# A nanobody against an AsnC-family transcriptional regulator

An exposed β-strand poses two chemical problems for a binder: its backbone offers hydrogen bonds only to a well-aligned partner, and the side chains around it must be accommodated too. On this AsnC-family transcriptional regulator from Thermoprotei, the strand is rich in threonine, and a nearby helix and loop mix hydrophobic with charged residues.

Target sequence: MAKSAAIVLIQTEIGAESKVLDELYKIPEVKEAYVVYGTYDVVVKIEAEALEKIREIVTNHVRRLPDIRTTVTMIVVEERMKSSPSH

Starting nanobody: EVQLVESGGGVVQPGGSLRLSCAASGFTFSGYFMYWYRQAAGIERELIASISPLSKTDYVDSVKGRFTISRDNSENTMYLQMNSLRAEDTGLYYCAAMPAVFIDNDPRGGRMYWGQGTLVTVSS

The two are predicted to dock like this:
Amino acid sequence: MAKSAAIVLIQTEIGAESKVLDELYKIPEVKEAYVVYGTYDVVVKIEAEALEKIREIVTNHVRRLPDIRTTVTMIVVEERMKSSPSH
Amino acid sequence: EVQLVESGGGVVQPGGSLRLSCAASGFTFSGYFMYWYRQAAGIERELIASISPLSKTDYVDSVKGRFTISRDNSENTMYLQMNSLRAEDTGLYYCAAMPAVFIDNDPRGGRMYWGQGTLVTVSS
Repeated sequence: MAKSAAIVLIQTEIGAESKVLDELYKIPEVKEAYVVYGTYDVVVKIEAEALEKIREIVTNHVRRLPDIRTTVTMIVVEERMKSSPSH
Repeated sequence: EVQLVESGGGVVQPGGSLRLSCAASGFTFSGYFMYWYRQAAGIERELIASISPLSKTDYVDSVKGRFTISRDNSENTMYLQMNSLRAEDTGLYYCAAMPAVFIDNDPRGGRMYWGQGTLVTVSS
């Protein structure tokens, strides 16, 4: 079976966005993360071998970070990567 | 309430075919990943096929080329076409469902829902 991916939307406590970003990057399955404007404060992409592993990572690692209020997980249904020229 | 009801199981000779159905209700079917699992006697339940909300499919190697998962979102139904059946395909086949989007603060978020299973027996 192919790897699974999710986009996780995170609301943090006010002012904690950069700290949460730093902590997210300690999680091996986190592939990219962004501090954003809007209803949510941080967006993170997680890749793992199975959906069950993604749920475990969110529940046991992401949600347990200090200063996280809410997370919403969106499972990636299809991913297409635009090719970039090499230098 | 979420319900998943499998049908189409039966007894078939090796080399034969069966088509399983899973009728779903109680949720927005088009927003769910759907799965077929099977359980042979004395073995843990194994995932054999999946289909995404956009109908992207995946299979374990032991069924590739023989089994085809599909879905009809207008009928809230998933299917498994099983061809070239073998004795080792004998088992209880379960339909399962998981939402593509869930709120993680809800302890029941991202919950897998299960049917009761339909029995497939492949025997000479």

All structures and binding outcomes here are computed, and none is measured. Numbering is sequential along each chain and follows no antibody scheme.

In the starting model, Ala100, Phe102 and Asp104 of the binder's CDR3 loop pair backbone to backbone with target Ile75, Thr73 and Thr71. Each step is compared with the parent sequence, meaning the best design so far.

## Step 1: S50E/Y59D/N105R/G109A

All four original residues make marginal contacts: Ser50 and Tyr59 with target Met1, Asn105 with target Arg63, and Gly109 with target Arg55. The predicted interaction is unaffected by the replacements.

Glu50 rests against target Met1, Arg105 hydrogen-bonds to the backbone of target Arg69, and Ala109 has no consistent partner. The new contacts bring no net gain, and the parent stays.

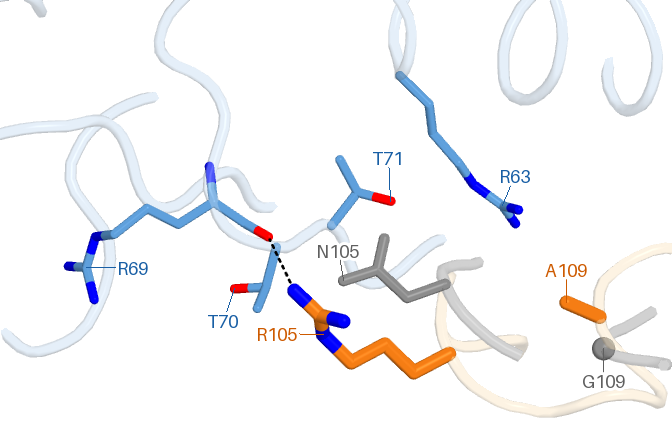
N105R and G109A near target Arg63, Arg69, Thr70 and Thr71, with old side chains gray, new ones orange and target residues blue. Here and below, any dashes link polar atoms that lie close in one sampled model; only those that persist from model to model count as bonds in the text.

## Step 2: P53V/L54F/V101I/N105L

Binder Leu54 and Val101 lie against target Val77 and Met74, while Pro53 and Asn105 graze target Val77 and Arg63. The variant is modelled as a poorer binder and is set aside.

No reliable bound arrangement emerges, so no single replacement can be blamed.

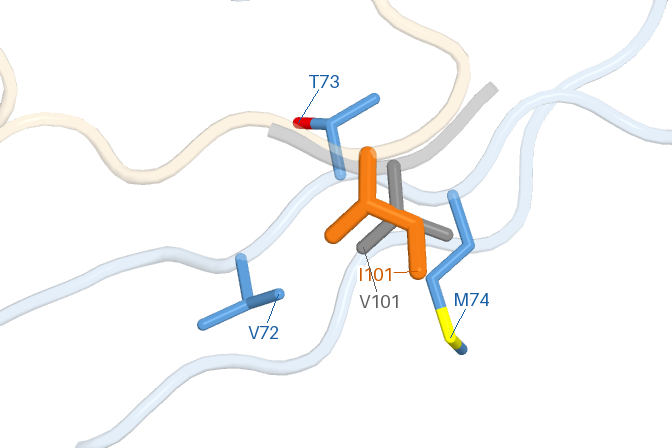
V101I beside target Val72, Thr73 and Met74.

## Step 3: Y59D

Binder Tyr59, in CDR2, only brushes target Met1. The prediction for Y59D is no change from the parent sequence, which is retained.

Aspartate makes equally little contact, suggesting that neither side chain contributes much.

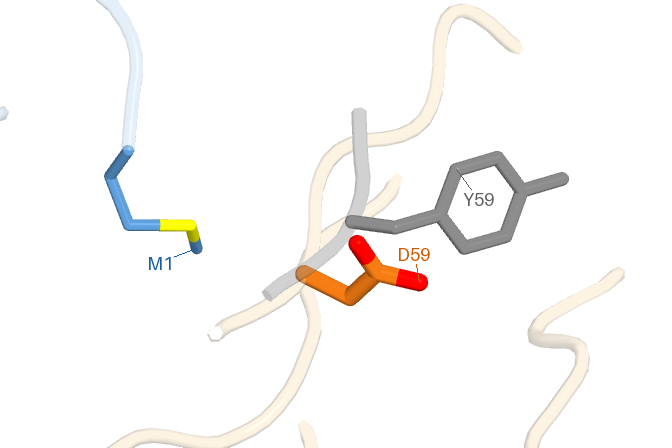
Y59D near target Met1.

## Step 4: F102I

Binder Phe102 covers target Thr73 and Ile75. After F102I, the binder is expected to bind as before, and phenylalanine stays.

Isoleucine keeps the backbone bond to target Thr73 but loses the packing, and the backbone of binder Asp104 releases target Arg63. The contacts do not explain why these losses are tolerated.

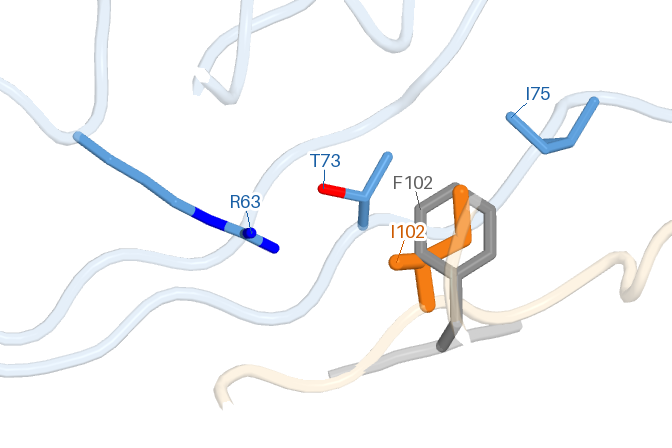
F102I with target Arg63, Thr73 and Ile75.

## Step 5: F102W

The same phenyl ring over target Thr73 and Ile75 now becomes an indole. Predicted affinity improves, and F102W is carried forward.

Trp102 keeps the strand contacts and also reaches Ile54 and Arg55 on the target helix, although binder Asp104 again loses its bond to target Arg63. The larger ring probably buries more surface than phenylalanine or isoleucine can.

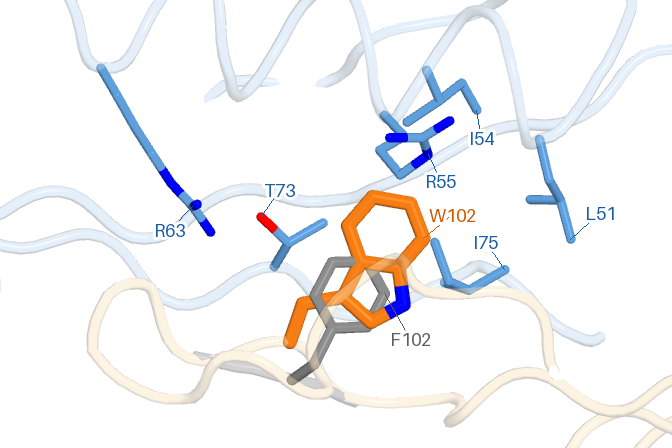
F102W among target Ile54, Arg55, Thr73 and Ile75.

## Step 6: I103T

Binder Ile103, in CDR3, sits against target Val72. After I103T, the modelled binder holds the target more tightly than the parent sequence does, so threonine is kept.

Thr103 only skims target Thr71 and Val72. Binder Asp104 regains its bond to target Arg63 but loses packing with Thr71, and binder Trp102 loses its helix contacts. Threonine is polar yet still β-branched, which may suit a partly exposed strand position, but these mixed changes leave the cause unclear.

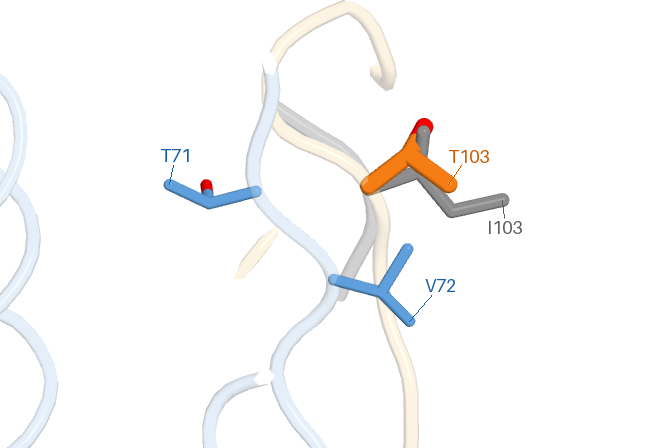
I103T beside target Thr71 and Val72.

## Step 7: D58F

Binder Asp58, in CDR2, contacts target Met1. With phenylalanine here, the predicted interaction suffers, and the parent stays.

Phe58 finds no lasting partner. A small polar group may be easier to accommodate here than an aromatic ring with nothing on the target to cover.

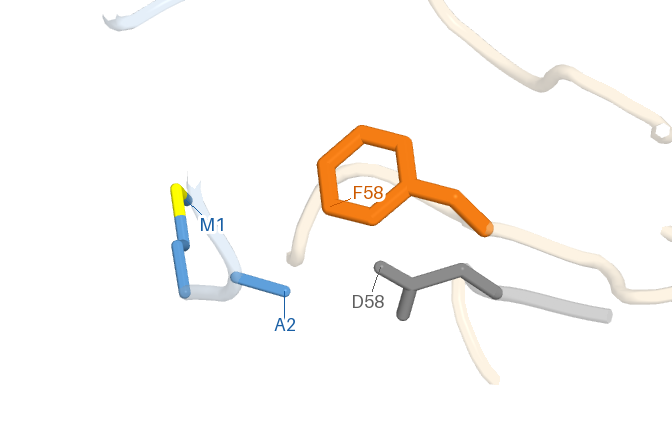
D58F near target Met1 and Ala2.

## Step 8: M98V

Binder Met98, early in CDR3, leans on Leu51 of the target helix. Variant M98V is computed to be equivalent to the parent sequence and is not adopted.

Valine still reaches target Leu51, which probably explains the tolerance. The bond from binder Asp104 to target Arg63 disappears without evident cost.

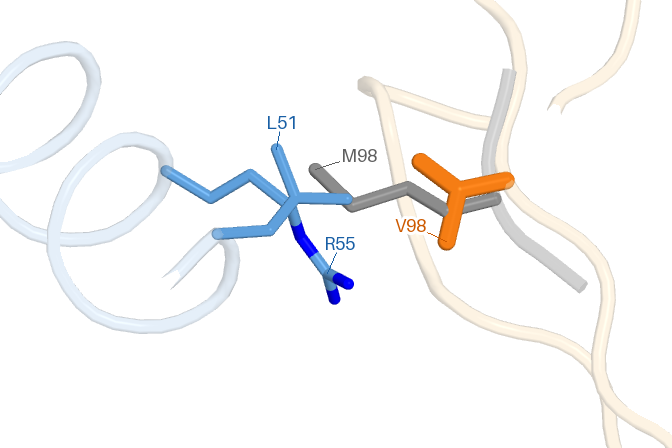
M98V with target Leu51 and Arg55.

## Step 9: S52I/L54I/W102H/R111Y

Binder Ser52 and Leu54 meet target Val77, Trp102 covers target Thr73 and Ile75, and Arg111 grazes target Arg55. The prediction is a large regression, so the parent remains.

The complex cannot be modelled with confidence. A smaller, more polar ring at 102 or crowding around target Val77 could contribute, but neither is tested alone.

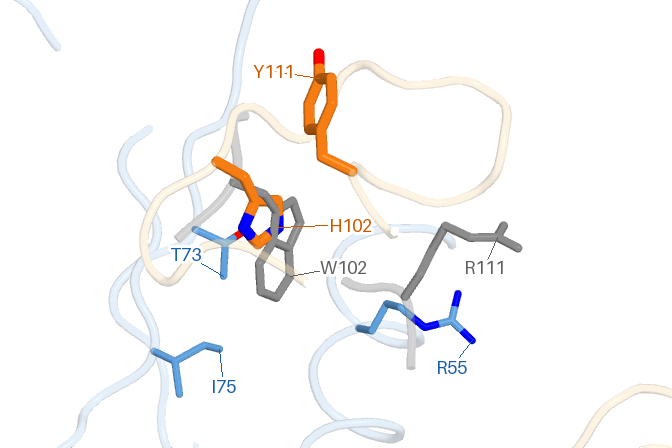
W102H and R111Y with target Arg55, Thr73 and Ile75.

## Step 10: S52Y

Binder Ser52 is a small CDR2 residue touching target Val77. After S52Y, the binder is expected to bind more loosely, and serine stays.

Tyr52 still touches target Val77, but binder Tyr35 parts from target Leu51. The added bulk may shift how the nanobody sits.

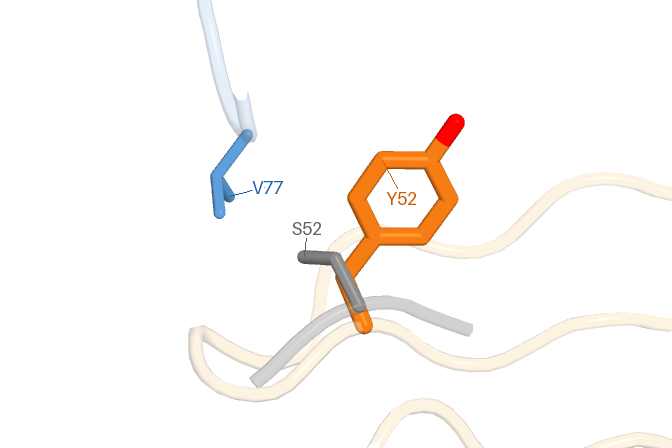
S52Y beside target Val77.

## Step 11: A100I

Binder Ala100 pairs through its backbone with target Ile75. With isoleucine, predicted affinity falls sharply, and the replacement is dropped.

There is no dependable model of this complex. One plausible reason is that a bulky, branched side chain prevents the close approach that backbone pairing requires.

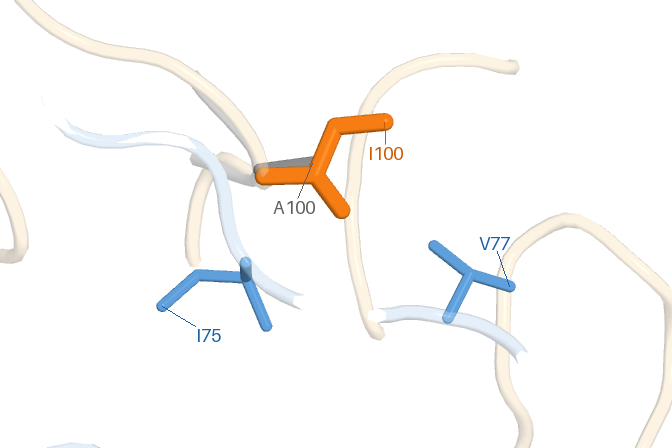
A100I near target Ile75 and Val77.

## Step 12: P99Y

Binder Pro99 makes only glancing contact with target Ile75. After P99Y, the modelled binder holds on more loosely than the parent sequence, which is kept.

Tyr99 has no stable target contact, and other positions rearrange. Binder Trp102 and Thr103 gain packing, while Tyr35 loses target Leu51 and Asp104 loses target Arg63. Proline probably helps by constraining the shape of CDR3.

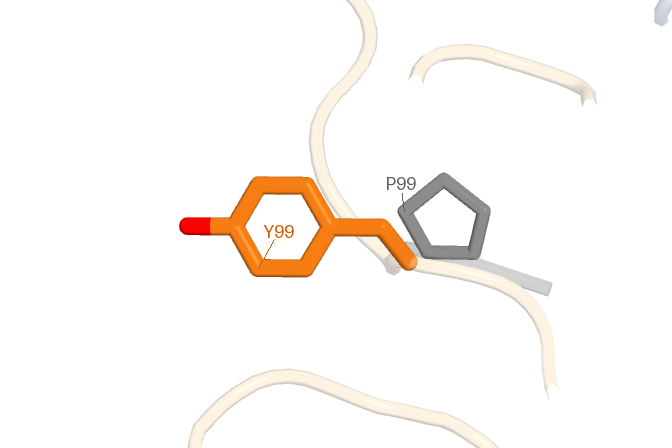
P99Y, with no target residue close enough to be drawn.

## Step 13: D58N/V101G/W102F/T103S

Binder Asp58 touches target Met1. Along the strand, Val101 meets target Met74, Trp102 covers target Thr73 and Ile75, and Thr103 skims target Thr71 and Val72. The predicted interaction suffers severely, and the parent stands.

No trustworthy arrangement is found. Shrinking three consecutive residues may remove packing and loosen the paired segment, though their separate effects are unknown.

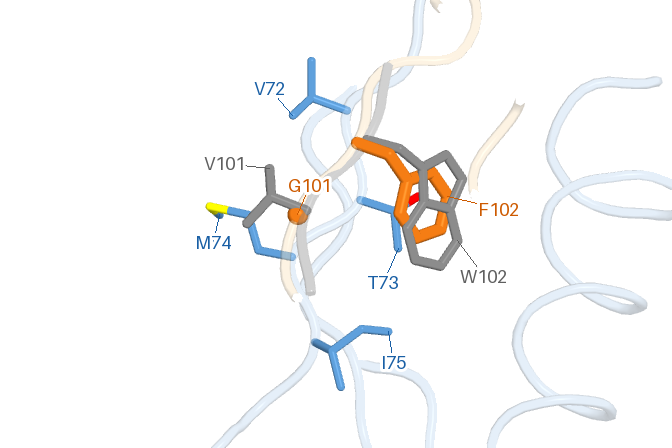
W102F and V101G along target Val72, Thr73, Met74 and Ile75.

## Step 14: Y35I

Binder Tyr35, in CDR1, rests on target Leu51. Variant Y35I is predicted to be an improved binder and becomes the parent sequence.

Ile35 hardly reaches target Leu51, yet Trp102 regains target Arg55 and Thr103 settles against target Val72. Binder Asp104 loses its bond to target Arg63. The smaller side chain may give CDR3 room to fit better.

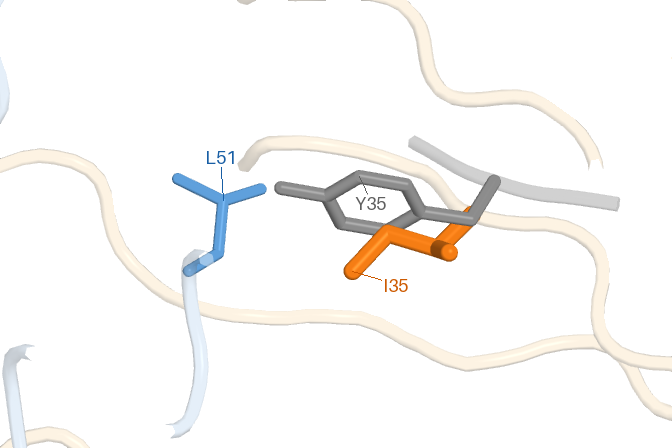
Y35I beside target Leu51.

## Step 15: D58N/Y59M/M98F/R111L

Binder Asp58 touches target Met1 and hydrogen-bonds to the backbone of target Ala2, while Met98 leans on target Leu51. Binder Tyr59 and Arg111 brush target Met1 and Arg55, respectively. The prediction is an improvement, and all four replacements are carried forward.

Phe98 spans target Leu51 and Ile75, Leu111 lies against target Arg55, and Asn58 and Met59 make no persistent contact. Elsewhere, binder Lys56 gains target Val77, and Trp102 trades target Arg55 for Ile54. Binder Phe33 loses target Leu51, and Tyr37 loses a hydrogen bond to target Glu52.

Broader hydrophobic coverage and removal of a positive charge near target Arg55 are plausible reasons, but the credit belongs to the combination.

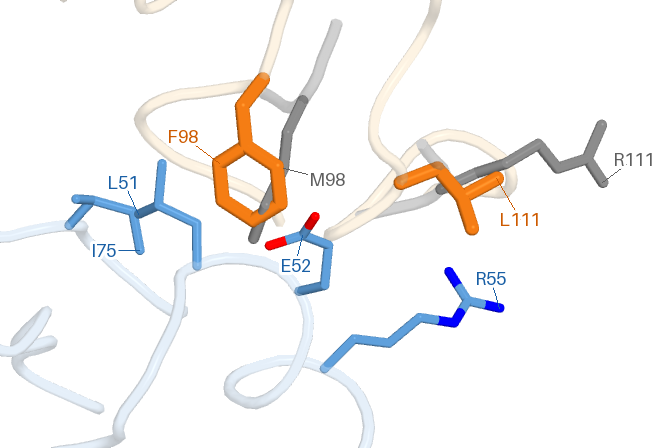
M98F and R111L among target Leu51, Glu52, Arg55 and Ile75.

## Step 16: S52W/K56F/W102S/L111D

Binder Ser52 and Lys56 contact target Val77, and Lys56 also forms a salt bridge with target Glu78. Trp102 covers target Ile54, Thr73 and Ile75, and Leu111 meets target Arg55. After these replacements, the binder is expected to bind far more loosely, so the parent is retained.

The bound structure is uncertain. The variant removes an indole, a salt-bridging charge and a hydrophobic contact while enlarging position 52, and any of these could matter.

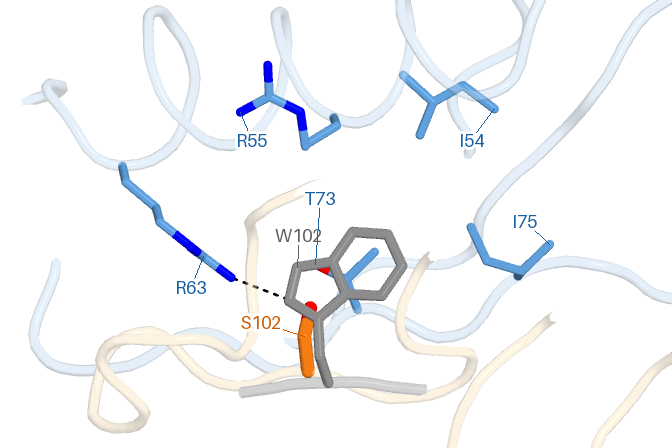
W102S with target Ile54, Arg55, Thr73 and Ile75.

## The resulting design

The best design is the step 15 variant, carrying Y35I/D58N/Y59M/M98F/F102W/I103T/R111L. It is predicted to bind far better than the start, with a confidently modelled interface.

Final sequence: EVQLVESGGGVVQPGGSLRLSCAASGFTFSGYFMIWYRQAAGIERELIASISPLSKTNMVDSVKGRFTISRDNSENTMYLQMNSLRAEDTGLYYCAAFPAVWTDNDPRGGLMYWGQGTLVTVSS

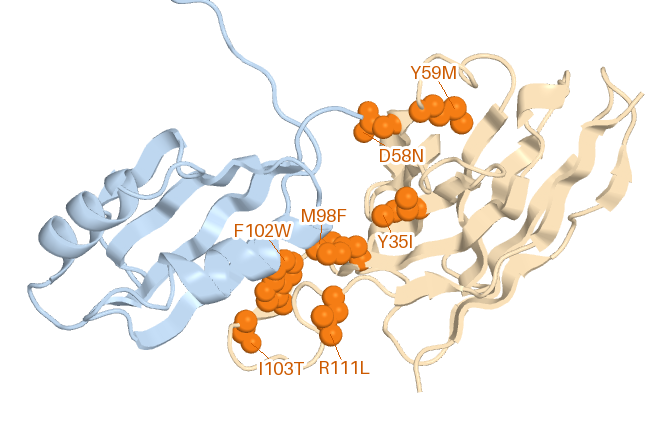
The whole final complex, with the target pale blue, the binder pale orange and side chains that differ from the start as orange spheres.

## What this target wants

The predictions favor a CDR3 whose positions 100, 102 and 104 pair with the backbone of target Ile75, Thr73 and Thr71. They prefer proline at 99, small alanine at 100, tryptophan at 102 and threonine at 103, with Val101 lying against target Met74.

Around this core, the favored design meets the target helix with hydrophobic Phe98, Leu111 and Met112, and has isoleucine in place of the larger tyrosine at 35. Binder Phe33, Ser52, Leu54 and Lys56 surround target Val77, with the lysine also pairing with target Glu78.

The predictions argue against phenylalanine at binder position 58, tyrosine at 52 or 99, and especially isoleucine at 100. They also disfavor the tested combinations that shrink Trp102 while altering other interface residues.